# Mutating an antibody Fv against a Paenibacillus XRE-family regulator

The target was an XRE-family transcriptional regulator from Paenibacillus, or possibly one domain of it. The site spanned several helices and their adjoining loops, mixing basic, aromatic and small polar side chains.

Target sequence: MGELKDKNKLGQTIRLLRLTNNLSLRDLAEKSGISYSFISSVEKGRFAPSRETTIALAEALKGADLNELLMLAGFAPISGMVKEENALYEPEVQFILRAKRDLSPKAFKTFMRIVEQTKKVLEDE

Starting Fv: VH: QVQLVQSGAEVKKPGSSVKVSCKASGGTYRYDLYHWVRQAPGQGLEWMGEIASGYDSTDYNQRFKGRVTITADESTSTAYMELSSLRSEDTAVYYCARVGDRGTPDSDYIWGQGTLVTVSS VL: DIVMTQTPLSLSVTPGQPASISCRSSQSLEEDFDPNDLHWYLQKPGQSPQLLIYEVSNRASGVPDRFSGSGSGTDFTLKISRVEAEDVGVYYCMQSSSSIDTFGQGTKLEIK

Structure prediction before any mutation:
């Protein structure tokens, strides 16, 4: 499930967009309001920016595909681009995928057990 | 100018955790990019990770496999590094270093004085 | 990880003589519009590291002009035109162009 969130691909995509826009790190920082050192670290694959920061970067870069950048940063796309066969982009699914990545296997099993038990309780109401 | 003042030396047993603080004083920076670097006795420098707290972002050297946690408290201008499951090879001086956005390309790190952590049984 | 290899690991110099330290990266650090993220630090005995040269060739504030950096791609050099007693310590190159920062092994400079 690494295809949805990919800090390296995100960074490479932002760098490519910046270079094709003929922008230095300072230029993009000025246009986006995001510090140039943070942008540099994002381009190197060190950070996945917040949803708001991702939007700010995308708006400053001509030709940016906002939904692609959002998905690479680990967020759901803004428009209804997610089809039923491709439910992996839904925010709830993204949350579960991030939980699986971030938790130990044992902790994730416990997390999912709690979710299942809660669902059962709500269904009996 | 900004100065980074770190917490004092610690002696720890294997298997325990240590949390080192790094308080910024003087000057101001628009952004809080903190790096943590360690140096074992007689050895070179090893980068551990960084935090950009104003952007809710952290990154870690995978060599530490989740044993390191870097946090910050912007209200006190303090960054923290916690290293868990300590081993004798974690005996080192731990440095914090701060990177700021000054509108020009630079890597003008300001370093703390270092914190010696000794891990012995 | 990008491995940074310094040579020599130890250097003994008569005061007033030049010194040269080489740093080689396992991957190119070349950048199109931005400077190479290759930096040099000096750690004097008993002190924290201090920045000497950033982005290959720019001297940090307060660094004497006897220090100079050069290089590109995978090969970088720090030169000291006239070594002084205050220059003793360990010199590190560091790259910050990848997902982690990595340092060279260090070059210990001593006065002969």
């Amino acid at each position: 499930m690494g295809e949805l969130k990919d800090k390296n691909k995100l960074g490479q995509t932002i760098r490519l967009l910046r270079l094709t826009n003929n922008l230095s790190l300072r230029d993009l920082a000025e246009k986006s309001g995001i510090s140039y050192s943070f942008i540099s670290s994002v381009e190197k694959g060190r950070f996945a920016p917040s949803r708001e920061t991702t939007i700010a970067l995308a708006e400053a870069l001509k030709g940016a595909d906002l939904n692609e950048l959002l998905m690479l940063a680990g967020f759901a796309p803004i428009s209804g681009m997610v089809k039923e066969e491709n439910a992996l982009y839904e925010p709830e699914v993204q949350f579960i995928l991030r939980a699986k990545r971030d938790l130990s296997p044992k902790a994730f099993k416990t997390f999912m057990r709690i979710v299942e038990q809660t669902k059962k309780v709500l269904e009996d109401e | 100018q900004v100065q980074l003042v770190q917490s004092g030396a610690e002696v720890k047993k294997p298997g325990s955790s240590v949390k080192v603080s790094c308080k910024a004083s003087g000057g101001t920076y628009r952004y809080d990019l903190y790096h943590w670097v360690r140096q074992a006795p007689g050895q070179g420098l090893e980068w551990m990770g960084e935090i950009a707290s104003g952007y809710d972002s952290t990154d870690y050297n995978q060599r530490f496999k989740g044993r390191v946690t870097i946090t910050a408290d912007e209200s006190t201008s303090t960054a923290y590094m916690e290293l868990s499951s300590l081993r004798s090879e974690d005996t080192a001086v731990y440095y914090c270093a701060r990177v700021g956005d000054r509108g020009t390309p630079d890597s003008d790190y300001i370093w703390g004085q270092g914190t010696l952590v000794t891990v012995s049984s | 990880d990008i491995v940074m290899t310094q040579t020599p690991l130890s250097l003994s110099v008569t005061p007033g003589q030049p010194a040269s330290i080489s740093c080689r990266s396992s991957q190119s650090l070349e950048e199109d519009f931005d400077p190479n993220d290759l930096h040099w630090y000096l750690q004097k005995p008993g002190q924290s590291p201090q920045l000497l040269i950033y982005e290959v060739s720019n001297r940090a504030s307060g660094v004497p002009d006897r220090f100079s950096g050069s290089g590109s791609g995978t090969d970088f050099t720090l030169k000291i035109s006239r070594v002084e007693a205050e220059d003793v310590g360990v010199y590190y190159c560091m790259q910050s162009s990848s997902s982690i920062d990595t340092f060279g092994q260090g070059t210990k400079l001593e006065i002969k």

All structures and binding outcomes here were computed, and none came from an assay. Numbering is sequential along each chain. Binder residues carry VH or VL, and unprefixed residues belong to the target. The parent in each round was the best design so far.

## Round 1: VH L33I + VH R102Y

This variant was predicted to bind about as tightly as the parent, which was retained. VH Ile33 kept the leucine's packing against Ser37 and also reached Phe47. VH Tyr102 only grazed Arg26 and Tyr36, much as the arginine had grazed Tyr36.

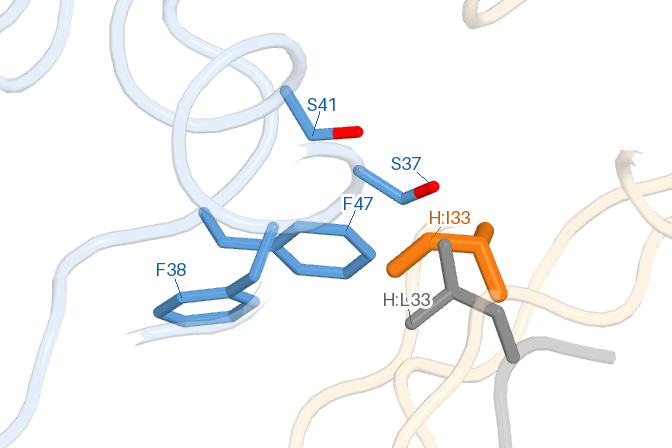
VH L33I near Ser37, Phe38, Ser41 and Phe47, with the old side chain gray, the new one orange and target residues blue. These views use one predicted model apiece and draw its polar contacts as dashes; the description keeps to bonds found in a majority of the models.

## Round 2: VH A52I + VL F33W + VL D37Y

With these mutations, the Fv was modelled as a far looser partner, and they were dropped. No reliable pose emerged. In the parent, VH Ala52 lay against Phe38 and Phe47, VL Phe33 touched Leu19, and VL Asp37 paired with Lys44. Added bulk or the lost charge could have been responsible.

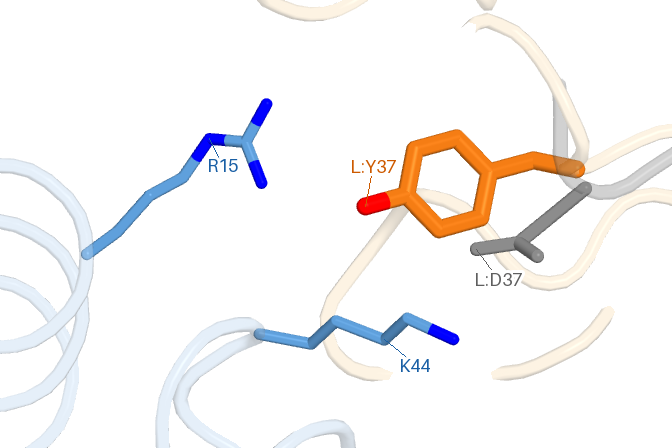
VL D37Y laid onto the parent's pose, near Arg15 and Lys44.

## Round 3: VL D32P + VL F33G

The prediction was a better binder, which became the parent. In CDR-L1, VL Pro32 replaced a marginal contact with a backbone hydrogen bond to Arg15, and VL Glu31 gained one too. VL Gly33 gave up the phenylalanine's packing on Leu19. Proline restricts a backbone while glycine frees it, so together they may have reshaped the loop around Arg15.

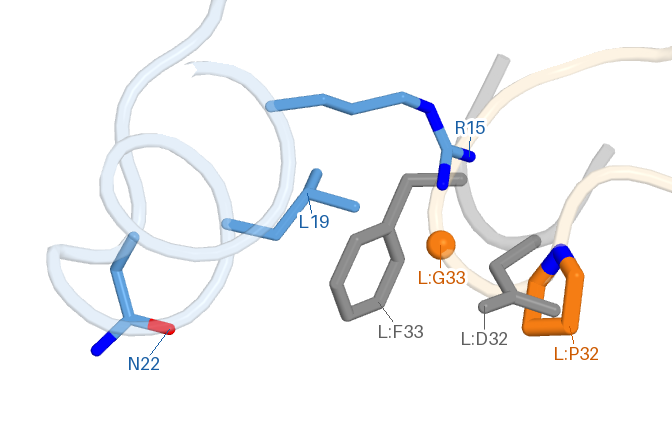
VL D32P + VL F33G near Arg15, Leu19 and Asn22.

## Round 4: VH Y55N + VH D59E

Computed affinity stood below the parent's, and the pair was discarded. VH Tyr55 in CDR-H2 had covered Ile34, Ser35 and Phe38 and hydrogen-bonded to the Ser35 backbone. In a shifted pose, the asparagine bonded to the Ala48 backbone instead. VH Glu59 traded packing on Arg46 and Phe47 for a salt bridge with Lys7. The new polar contacts apparently did not repay the lost packing.

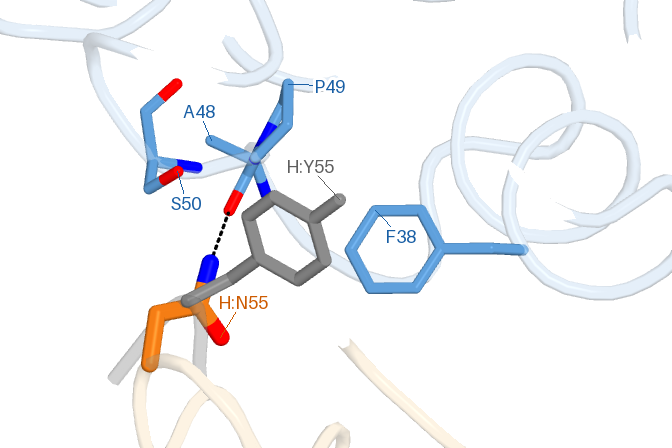
VH Y55N near Phe38, Ala48, Pro49 and Ser50, with the parent laid onto the new pose.

## Round 5: VH T58V + VL I100V

All told, this variant was predicted to bind more strongly, and it became the parent. Both positions merely brushed the target before and after, suggesting an indirect effect. Framework VH Trp47 now packed against Arg46, and VH Glu50 hydrogen-bonded to Ser41. Meanwhile, the VL Asp37 salt bridge to Lys44 disappeared, as did backbone bonds from VH Gly103 to Arg26 and VL Glu31 to Arg15.

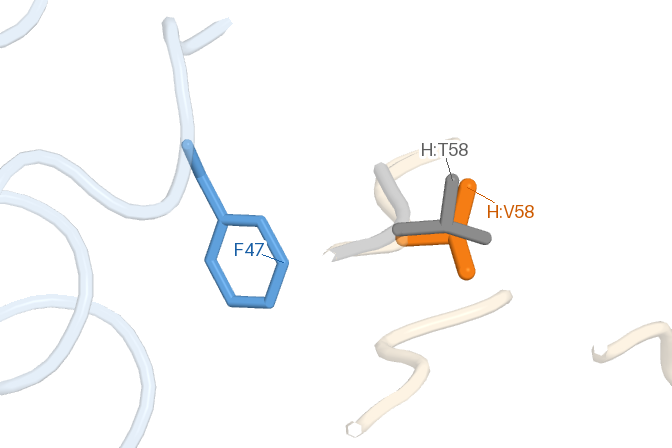
VH T58V beside Phe47, with the parent laid onto the new pose.

## Round 6: VH L33I + VL P32E + VL S99T

These mutations were predicted to be detrimental to binding and were not kept. VH Ile33 touched Ser37 and Phe38 as the leucine had, and VL Glu32 made a backbone bond to Arg15 where the proline now made little contact. However, VL Thr99 lost the serine's backbone bond to Arg46, and VH Glu50 released Ser41. Those losses may have outweighed the gains.

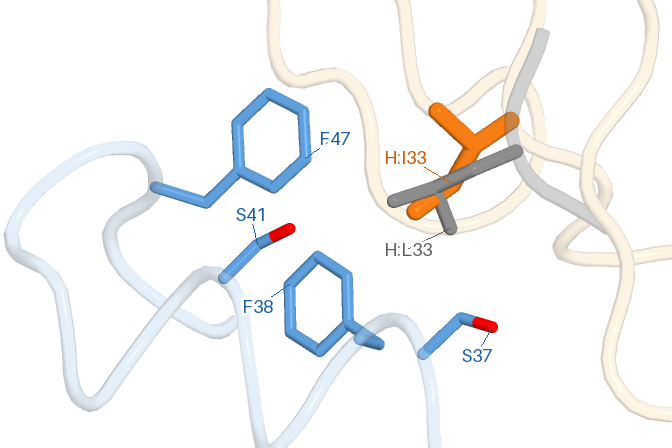
VH L33I among Ser37, Phe38, Ser41 and Phe47.

## Round 7: VH Y55N + VH P105D

This variant was modelled as binding far less tightly, so the parent stayed. VH Asn55 again exchanged the tyrosine's contacts for a bond to the Ala48 backbone, and again the pose moved. VH Pro105 had skimmed Arg26, while the aspartate found no steady partner. The repeated shift suggested that the tyrosine helped seat the Fv.

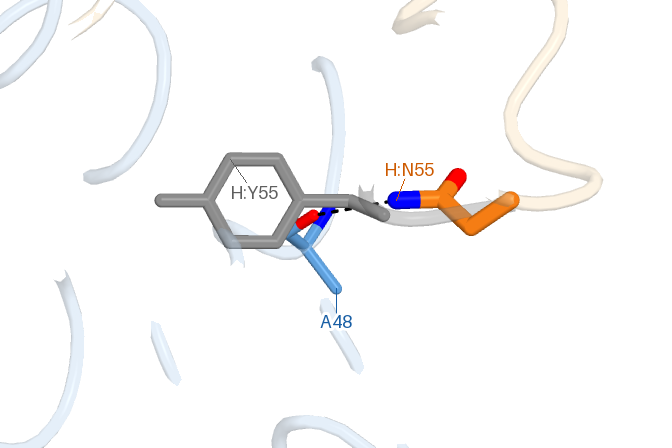
VH Y55N beside Ala48, with the parent laid onto the new pose.

## Round 8: VH V99Y + VL D101P

Carrying this pair, the Fv was expected to be a much looser partner and was set aside. VL Pro101 still touched Arg46 but could not form the aspartate's salt bridge. VH Tyr99 lost even the valine's slight contact with Ser37. The pose shifted and VH Trp47 left Arg46, perhaps through the missing charge, the added bulk or both.

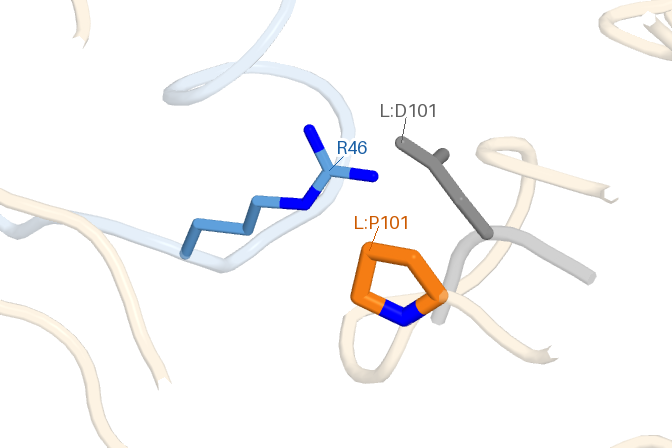
VL D101P beside Arg46.

## Round 9: VH Y55K + VL S98E

The prediction was a far worse binder, and the parent remained. VH Lys55 held no stable target contact, whereas VL Glu98 preserved the serine's backbone bond to Arg46. Loss of the tyrosine seemed the likelier cause, since a flexible, charged chain poorly replaces a ring against Ile34 and Phe38.

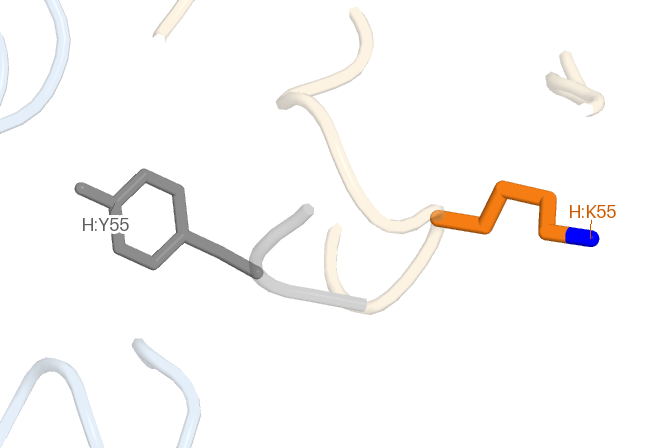
VH Y55K, with the parent laid onto the new pose and no target residue close enough to draw.

## Round 10: VL S97F + VL S99Y + VL D101Y

Predicted affinity fell far below the parent's, and the set was dropped. The variant could not be placed confidently. In the parent's CDR-L3, VL Ser97 lay at the edge of Lys44, while the VL Ser99 backbone and VL Asp101 carboxylate held Arg46. The aromatic rings plausibly crowded this loop, besides removing its negative charge.

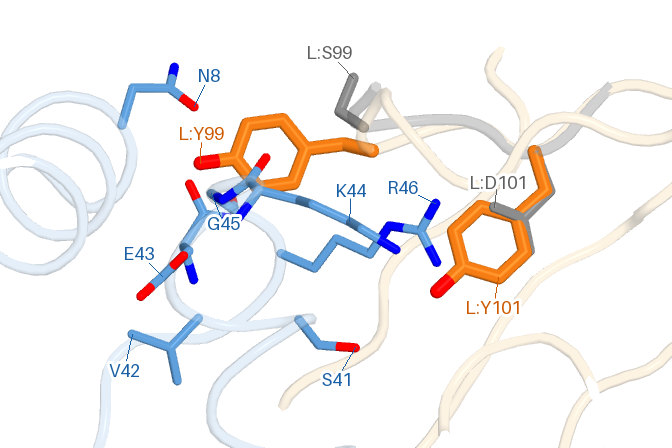
VL S99Y + VL D101Y laid onto the parent's pose, near Asn8 and Ser41 through Arg46.

## Round 11: VL D34L + VL S98G

Overall, this variant was computed to bind much more weakly and was discarded. VL Asp34 had formed salt bridges with Arg15 and Arg18, despite the like charge of nearby Glu43. Leucine offered only packing on Arg15 and Leu19. VL Gly98 kept the backbone bond to Arg46, making the lost charge pairing the more plausible explanation.

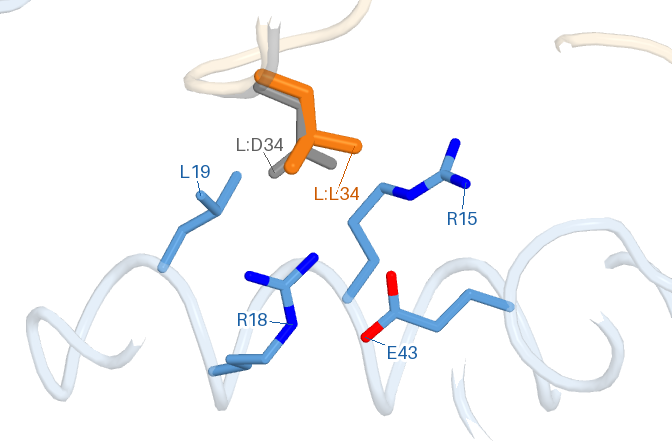
VL D34L near Arg15, Arg18, Leu19 and Glu43, with the parent laid onto the new pose.

## Round 12: VH R102K + VH G103D + VL S97V

These mutations were predicted to benefit binding and were carried forward. VH Lys102 made a backbone bond to Arg26, where the arginine had lacked steady contact. VH Asp103 and VL Val97 remained peripheral. Nearby, VH Thr104 and VH Asp106 gained backbone bonds to Tyr36 and VL Ser96 gained a bond to Lys44, although VL Glu31 lost its salt bridge with Arg15. CDR-H3 may have settled more snugly, but no single mutation could be credited.

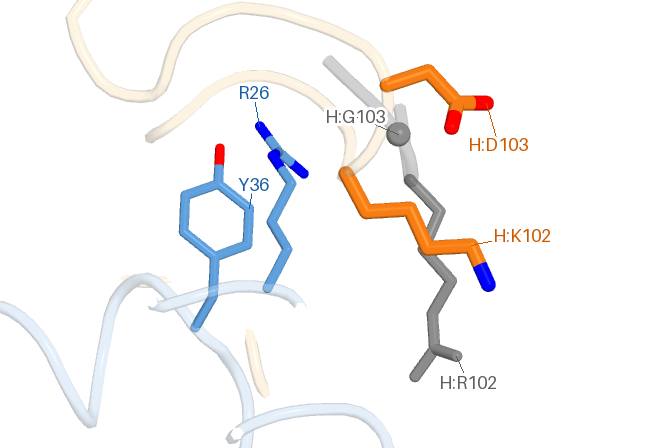
VH R102K + VH G103D near Arg26 and Tyr36.

## Round 13: VH S57V + VH V99H + VL V97I

This variant was predicted to bind far less tightly and was not kept. VH Val57 still lay against Phe38 and Phe47, VH His99 still met Ser37, and VL Ile97 still grazed Lys44. Only a VL Ser96 hydrogen bond to Lys44 was lost, so the contacts did not explain so large a drop.

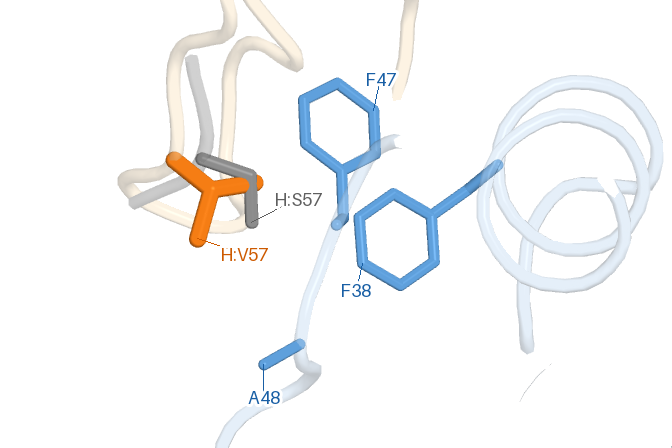
VH S57V near Phe38, Phe47 and Ala48.

## Round 14: VH A52M + VH K102I

With this pair, the Fv was modelled as a far looser partner, leaving the parent in place. No dependable pose was found. Methionine may have overfilled the space VH Ala52 occupied against Phe38 and Phe47. Alternatively, branched VH Ile102 may have disturbed the backbone that had bonded to Arg26.

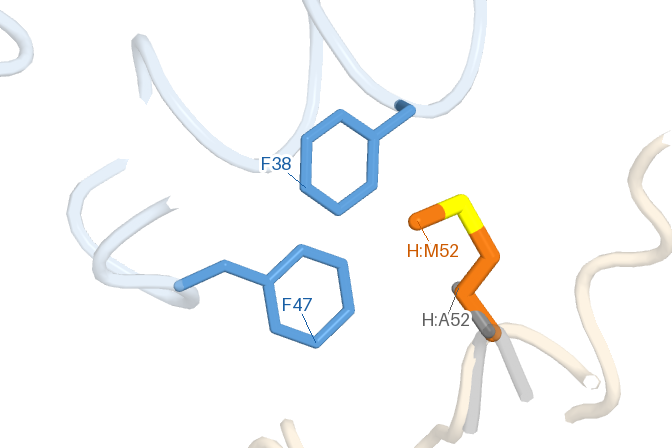
VH A52M laid onto the parent's pose, beside Phe38 and Phe47.

## Round 15: VH S57A + VL S98G

The prediction was a roughly neutral change, and the parent was retained. VH Ala57 kept the serine's contact with Phe47 but not Phe38. VL Gly98 maintained the backbone bond to Arg46, which needs no side chain. This tolerance of glycine further implicated VL D34L in round 11.

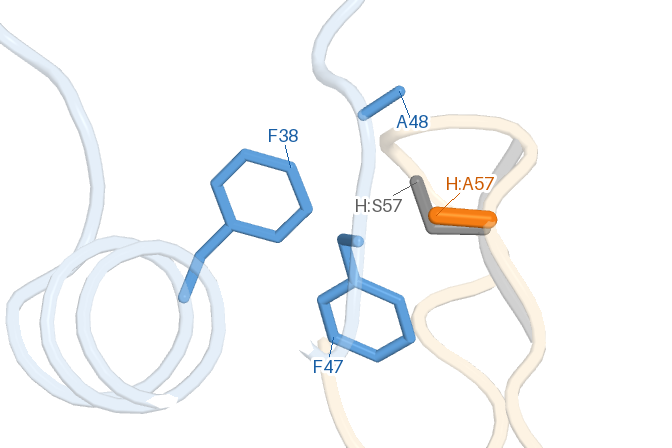
VH S57A near Phe38, Phe47 and Ala48.

## Round 16: VH D59R + VL S98L

Computed affinity stood far below the parent's, and both mutations were dropped. The complex had no trustworthy pose. VH Asp59 had paired with Lys7 and rested against Arg46 and Phe47, so an arginine there probably met repulsion. VL Leu98 also added bulk where the serine's backbone had bonded to Arg46.

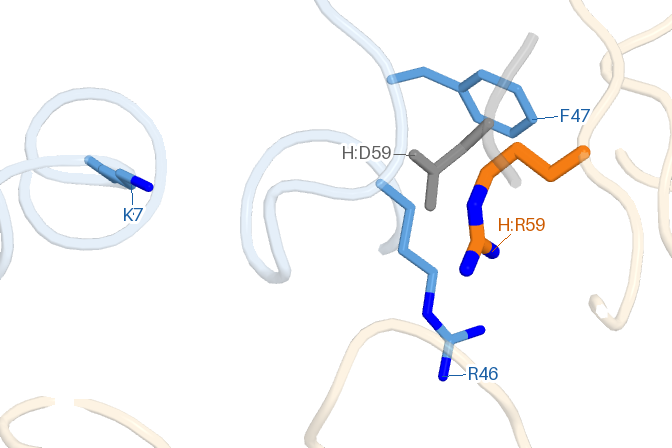
VH D59R laid onto the parent's interface residues Lys7, Arg46 and Phe47 of the target.

## Round 17: VH A52L + VH Y55W + VH D106F

All told, this variant was predicted to bind much more weakly and was discarded. No convincing pose emerged. The mutations enlarged VH Ala52 and VH Tyr55, both against Phe38, and VH Asp106, which had packed on Tyr36 and bonded to it through the backbone. Every variant enlarging VH Ala52 had lacked a reliable pose, suggesting limited room, although none changed it alone.

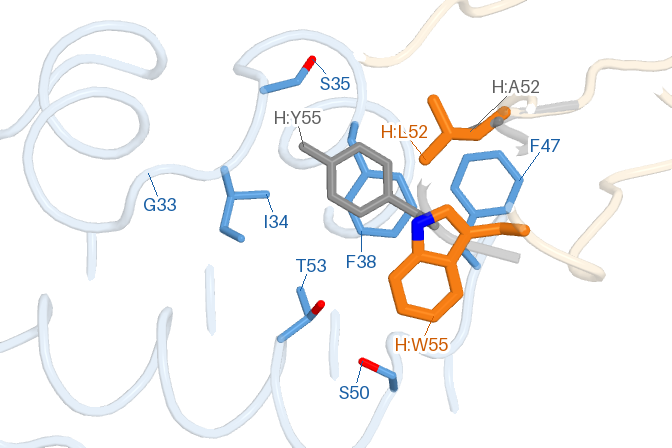
VH A52L + VH Y55W laid onto the parent's pose, near Ile34, Ser35, Phe38 and Phe47.

## The resulting design

The best design came from round 12 and carried VH T58V + R102K + G103D and VL D32P + F33G + S97V + I100V. It was predicted to bind far better than the starting Fv, with moderate confidence in the modelled interface.

Final Fv: VH: QVQLVQSGAEVKKPGSSVKVSCKASGGTYRYDLYHWVRQAPGQGLEWMGEIASGYDSVDYNQRFKGRVTITADESTSTAYMELSSLRSEDTAVYYCARVGDKDTPDSDYIWGQGTLVTVSS VL: DIVMTQTPLSLSVTPGQPASISCRSSQSLEEPGDPNDLHWYLQKPGQSPQLLIYEVSNRASGVPDRFSGSGSGTDFTLKISRVEAEDVGVYYCMQSVSSVDTFGQGTKLEIK

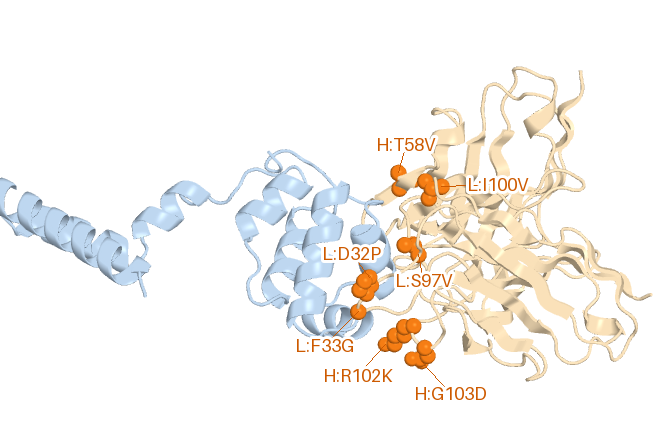
The whole final complex, with the target pale blue, the binder pale orange and side chains that differ from the start as orange spheres.

## What this target wanted from a binder

At the aromatic patch of Phe38 and Phe47, the predictions favored tyrosine at VH 55, alanine at VH 52 and a small residue, serine or alanine, at VH 57. Facing the basic residues, they favored carboxylates: VL Asp34 for Arg15 and Arg18, VH Glu50 and VL Asp101 for Arg46, and VH Asp59 for Lys7.

Loop backbones carried much of the rest, with CDR-L1 bonding to Arg15, CDR-L3 to Lys44 and Arg46, and CDR-H3 to Arg26 and Tyr36. Predicted gains came mostly from lightly contacting positions and left the central side chains intact.

Because mutations came in groups, these preferences remained inferences. The predictions argued against replacing VH Tyr55, enlarging VH Ala52 or VH Val99, filling CDR-L3 with aromatic rings, and removing or reversing the charge at VL 34, VL 101 or VH 59.